The starting design is an antibody Fv directed at YlqD, an uncharacterized protein from Bacillus subtilis.

Target sequence: MQIIHRVAVMQVLTERSKEKLLASFAEKKQMLERECSQLYFQLRKHEKEQQNPNMIEQFKKAIEKRKDDIKIIDFQIAQVHTLPLGSELKEKEVDALLTIEAGDDWHEKTAANTIVIKDGKVIEIRQR

Starting design: VH: QVQLVESGGGVVRPGRSLRLSCAASGFTLSSYAMNWVRQAPGKGLEWVAYISKSGGEKYYRDSVKGRFTISRDDSKNTLYLQMNSLRTEDTAVYYCARETLLLSKSGEPGLVMDVWGLGTTVTVSS VL: DIVMTQSPLSLSVTPGEPASISCRSSQSLVGFLGLNDLDWYLQKPGHSPQLLIYLASNRFSGVPDRFSGSGSGTEYTLKISRVEAEDVGVYYCMQDAQPPRTFGQGTKLEIK

All structures and outcomes here are model predictions, untested by experiment. Residues are numbered sequentially along each chain, not by an antibody scheme.

The Fv sits across a target helix and neighbouring strands. Target R16 forms salt bridges with heavy-chain E99 and light-chain D96, target K20 with light-chain D37, and target E19 with heavy-chain K53. Heavy-chain L101, P109 and L111 of CDR-H3 lie against the helix, while CDR-H2 hydrogen-bonds to target E15 and CDR-L3 meets target D119, G120 and K121. This is the initial working design, to which mutations are applied.

## Design 1

Predicted binding strength for heavy-chain P109→V + L111→F is lower than for the working design. V109 retains the proline's contacts, and F111 adds target E19 to R16 and K20. However, heavy-chain L101 loses its packing against target E19 and A23, as does heavy-chain S52 against target E15, which may outweigh the gain.

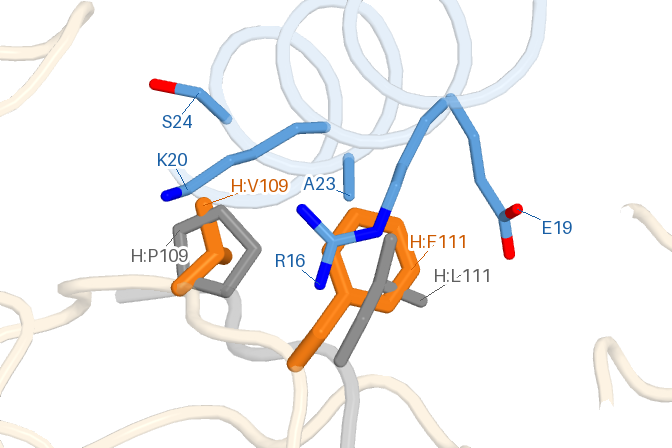
Heavy-chain P109→V + L111→F, with old side chains gray, new ones orange, and target R16, E19, K20, A23 and S24 blue. In every panel, a dashed line is a polar contact in that particular model; the text goes by what most predictions agree on, which may be fewer bonds.

## Design 2

The complex bearing heavy-chain E99→Q + L111→Q is predicted to be far looser than with the working design. No reliable pose emerges. The mutations remove a charge paired with target R16 and make a nonpolar contact with R16 and K20 polar; either could be responsible.

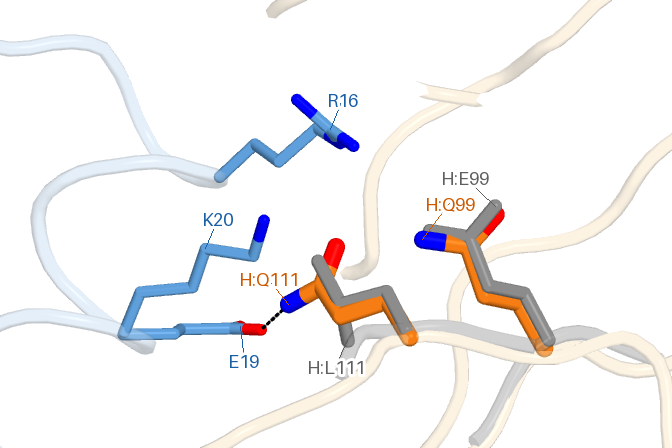
Heavy-chain E99→Q + L111→Q with target R16, E19 and K20.

## Design 3

Heavy-chain K53→N + G107→H is predicted to impair binding severely. The Fv cannot be placed with confidence. Asparagine cannot reproduce the salt bridge to target E19, and histidine adds bulk where glycine only grazed target E27.

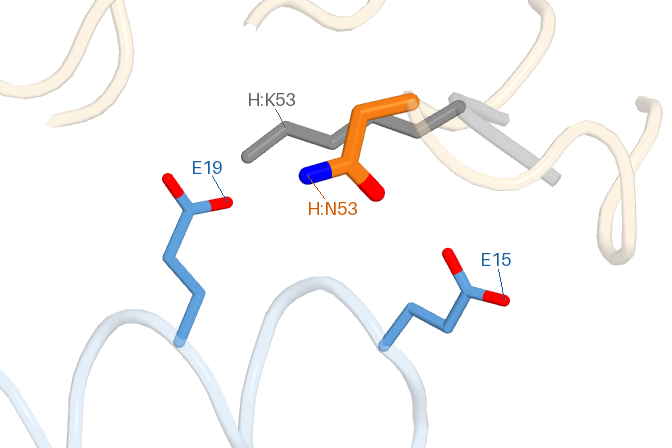
Heavy-chain K53→N with target E15 and E19.

## Design 4

Heavy-chain P109→Y + light-chain D96→N + A97→L + P99→L is expected to lower affinity greatly. The new contacts are uncertain. Losing the salt bridge from light-chain D96 to target R16 is a plausible cause, as is forcing tyrosine into the proline's place against the helix.

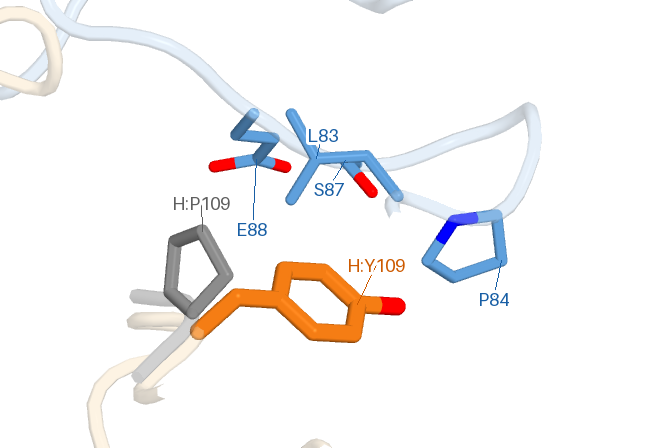
Heavy-chain P109→Y with target L83, P84, S87 and E88, the old binder superposed on the new pose.

## Design 5

Benchmarked against the working design, heavy-chain G107→N ranks far lower for predicted binding. No dependable pose results, and the glycine's marginal contact with target E27 does not explain so large a loss. CDR-H3 may need glycine's small size or backbone freedom here, which would also fit design 3.

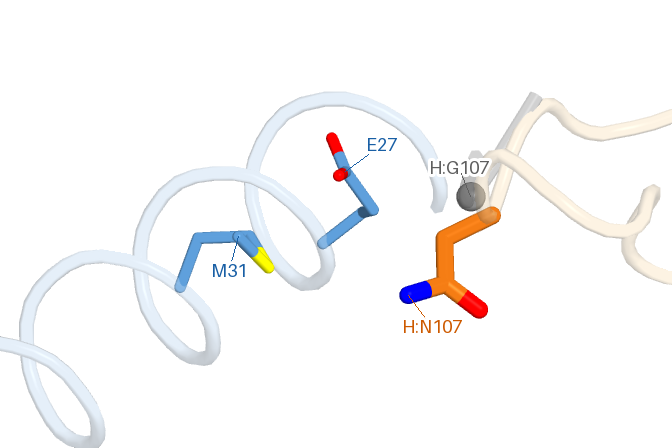
Heavy-chain G107→N with target E27 and M31.

## Design 6

Heavy-chain S54→M + P109→Q is flagged for a large predicted affinity loss. The binding geometry is unresolved. Methionine lacks the hydroxyl suited to hydrogen bonding with target E15, while glutamine replaces a rigid ring against target K20, A23 and S24 with a flexible polar chain.

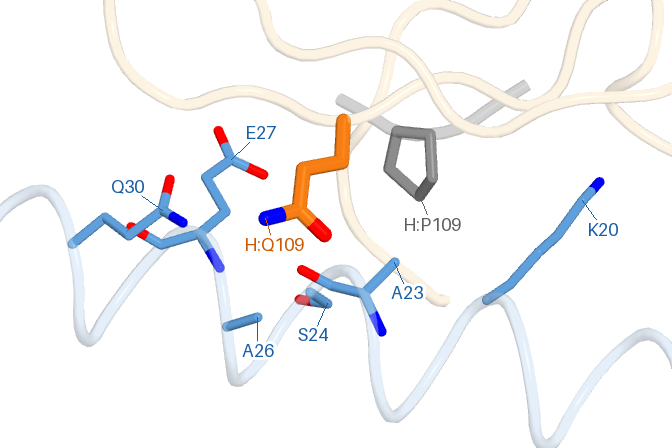
Heavy-chain P109→Q with target K20, A23, S24, A26, E27 and Q30.

## Design 7

Predicted binding strength for heavy-chain E99→D + L111→F + light-chain A97→V + P99→L is higher than for the working design. The shorter heavy-chain D99 keeps the salt bridge to target R16, and F111 spreads across target R16, E19 and K20. Light-chain V97 remains peripheral, while L99 exchanges the proline's contacts with target D119 and K121 for a hydrogen bond between its backbone and that of D119.

Elsewhere, light-chain D1 gains a salt bridge to target K121 and light-chain L33 reaches target S24, although heavy-chain L101 and P109 lose some packing. F111 also appears in design 1, so its value may depend on its neighbours, and no single mutation can be credited. All four enter the working design.

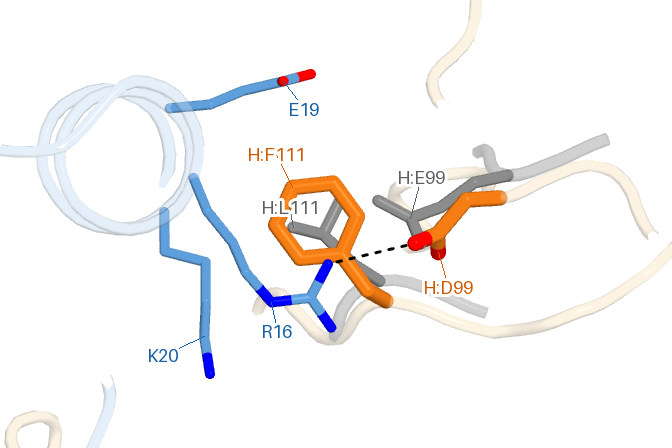
Heavy-chain E99→D + L111→F with target R16, E19 and K20.

## Design 8

The complex bearing heavy-chain K53→R + E57→F + P109→F + light-chain L99→I is predicted to be much looser than with the working design. Its pose is unreliable. Arginine and isoleucine are conservative replacements, but the phenylalanines might crowd target T14 and E15 at one site and A23 and S24 at the other. These effects cannot be separated.

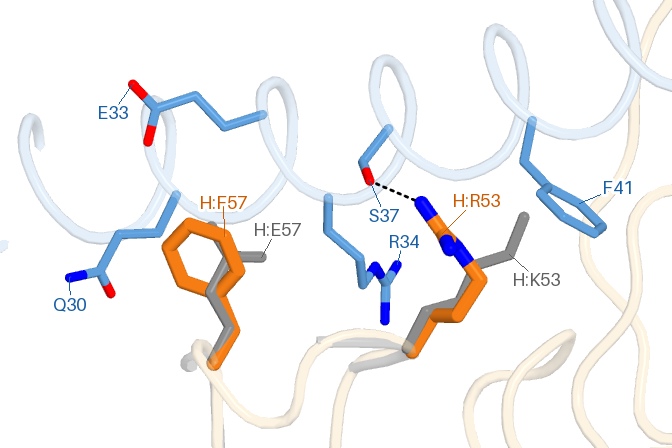
Heavy-chain K53→R + E57→F with target Q30, E33, R34, S37 and F41, the old binder superposed on the new pose.

## Design 9

Light-chain L33→Q makes little difference to predicted binding. Packing against target K20 and S24 gives way to a hydrogen bond with target E91. Light-chain F32 gains contact with target K92, while light-chain D1 loses its salt bridge, so gains and losses may cancel. The working design keeps leucine.

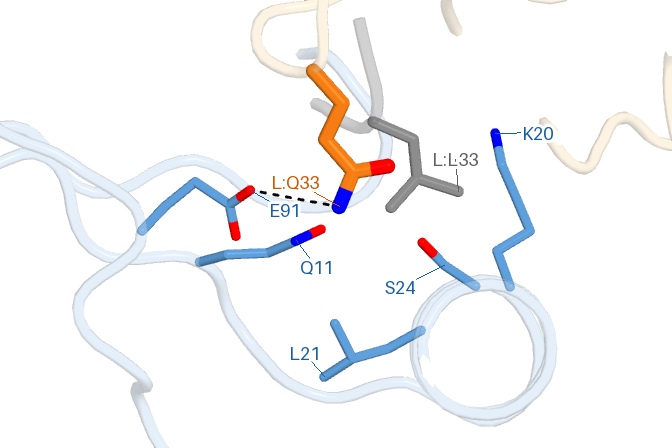
Light-chain L33→Q with target Q11, K20, L21, S24 and E91.

## Design 10

Heavy-chain Y50→D + E57→Q + D99→W + F111→E is expected to lower affinity sharply. With no trustworthy pose, the cause can only be inferred. Tryptophan replaces an acidic partner of target R16 with a bulky ring, and E111 substitutes a negative charge for aromatic packing beside target E19.

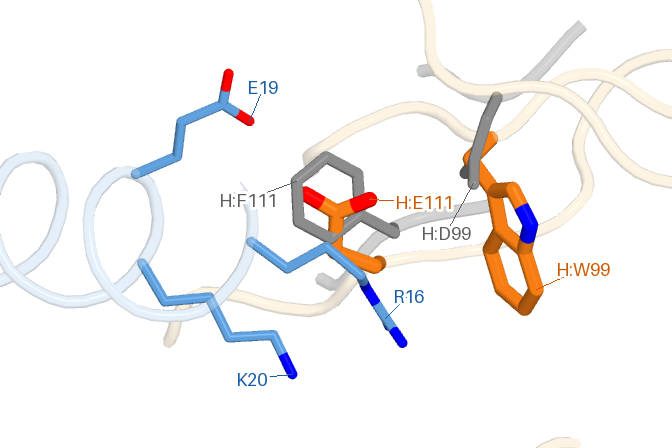
Heavy-chain D99→W + F111→E with target R16, E19 and K20.

## Design 11

Compared with the working design, heavy-chain F111→Y + light-chain L99→E ranks about equally for predicted binding. Tyrosine still covers target R16 and K20 and now hydrogen-bonds to E19. Light-chain E99 keeps the backbone bond to target D119 and adds one to K121. Packing lost by heavy-chain L101 and light-chain L33 may offset these additions. Neither mutation is kept.

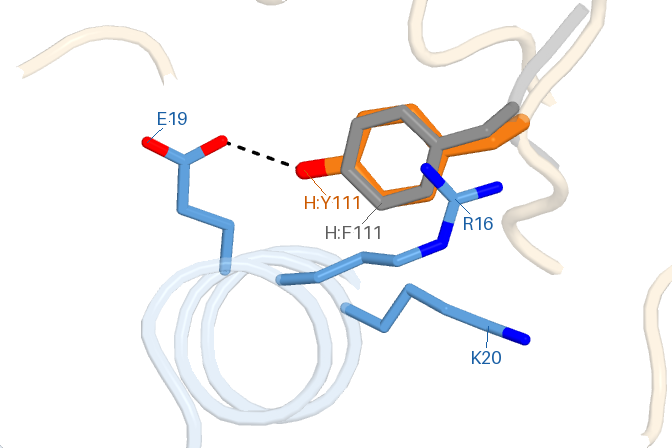
Heavy-chain F111→Y with target R16, E19 and K20.

## Design 12

Heavy-chain P109→V + light-chain L35→T is flagged as roughly neutral for predicted affinity. Valine, compact like proline, preserves the packing against target A23 and S24, and light-chain position 35 has no persistent target contact with either residue. The working design is unchanged.

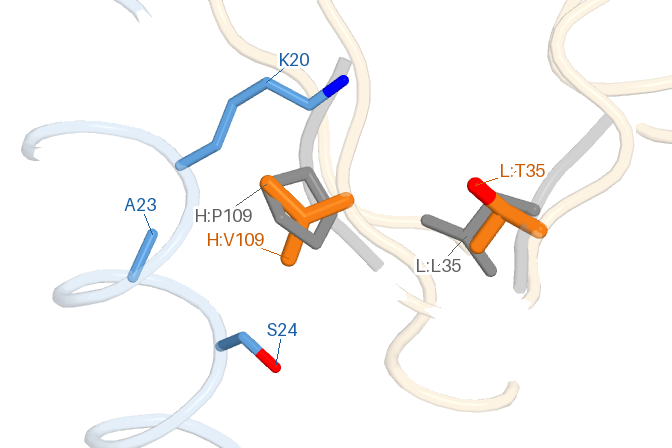
Heavy-chain P109→V + light-chain L35→T with target K20, A23 and S24.

## Design 13

Computed binding strength for heavy-chain K105→P + light-chain L35→T is higher than for the working design. Neither position steadily touches the target before or after, so their contacts do not explain the gain. Heavy-chain P109 does regain packing against target K20, perhaps because the new proline restrains CDR-H3. The threonine also appears in the neutral design 12, but neither mutation is tested alone. Both are carried forward.

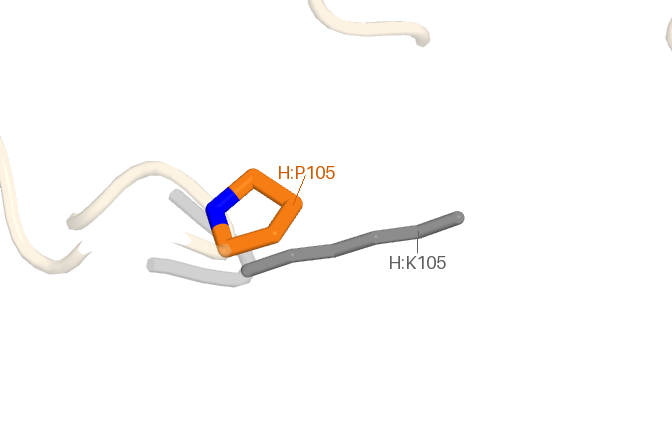
Heavy-chain K105→P, with no target residue near enough to draw.

## Design 14

The complex bearing light-chain P100→S is predicted to be slightly tighter than with the working design. Proline only skims target K121, whereas the polar serine hydrogen-bonds to it. Light-chain L99 now rests against target R16 and D119, and heavy-chain S52 against target E15. Light-chain D1 loses its salt bridge to target K121, which may limit the benefit. Serine joins the working design.

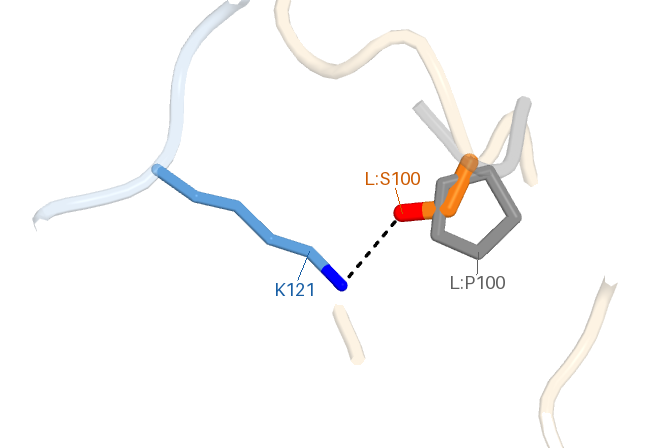
Light-chain P100→S with target K121.

## Design 15

Light-chain R101→I is predicted to make essentially no difference to binding. It removes a positive charge near target R16, and isoleucine makes no lasting target contact. Heavy-chain Y50 gains packing against target R16 and light-chain D1 recovers its salt bridge, so the contacts leave the lack of benefit unexplained. Arginine is retained.

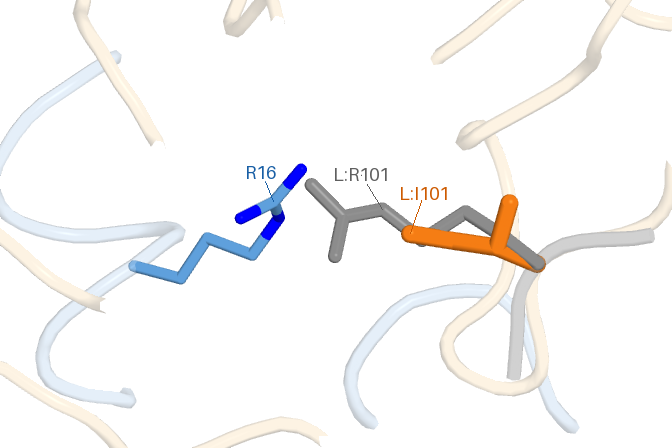
Light-chain R101→I with target R16.

## Overall best design

Design 14 ranks highest, with predicted binding far stronger than at the start and an interface modelled with moderate confidence. It carries heavy-chain E99→D + K105→P + L111→F and light-chain L35→T + A97→V + P99→L + P100→S.

Final sequence: VH: QVQLVESGGGVVRPGRSLRLSCAASGFTLSSYAMNWVRQAPGKGLEWVAYISKSGGEKYYRDSVKGRFTISRDDSKNTLYLQMNSLRTEDTAVYYCARDTLLLSPSGEPGFVMDVWGLGTTVTVSS VL: DIVMTQSPLSLSVTPGEPASISCRSSQSLVGFLGTNDLDWYLQKPGHSPQLLIYLASNRFSGVPDRFSGSGSGTEYTLKISRVEAEDVGVYYCMQDVQLSRTFGQGTKLEIK

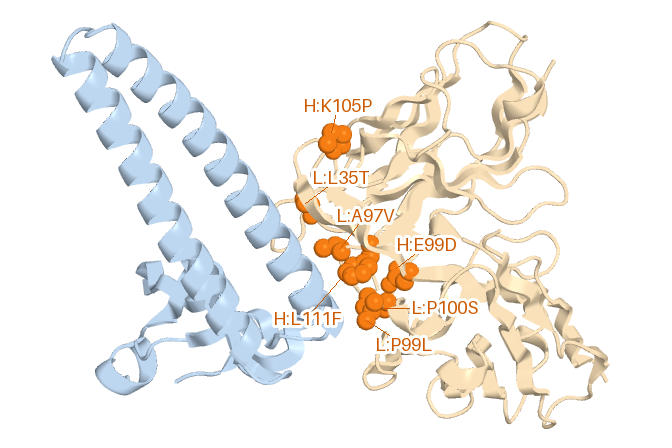
The whole final complex, with the target pale blue, the binder pale orange and side chains that differ from the start as orange spheres.

## What the target wants from a binder

The predictions favor complementary charges around the target helix: acids at heavy-chain 99 and light-chain 96 for target R16, an acid at light-chain 37 for target K20, and lysine at heavy-chain 53 for target E19. Alongside heavy-chain D99, phenylalanine or tyrosine at heavy-chain 111 covers target R16 and K20. Serines at heavy-chain 52 and 54 engage target E15, and another at light-chain 100 engages target K121. Much of this rests on modelled contacts and combined mutations.

In CDR-H3, the predictions favor glycine at heavy-chain 107, a compact residue at 109, and proline at 105 together with light-chain T35. Light-chain 33, 99 and 101 appear more tolerant. The changes to avoid are replacing heavy-chain G107 and, judging from combinations, neutralizing the partners of target R16, putting glutamine or glutamate at heavy-chain 111, or putting a long or aromatic side chain at heavy-chain 109.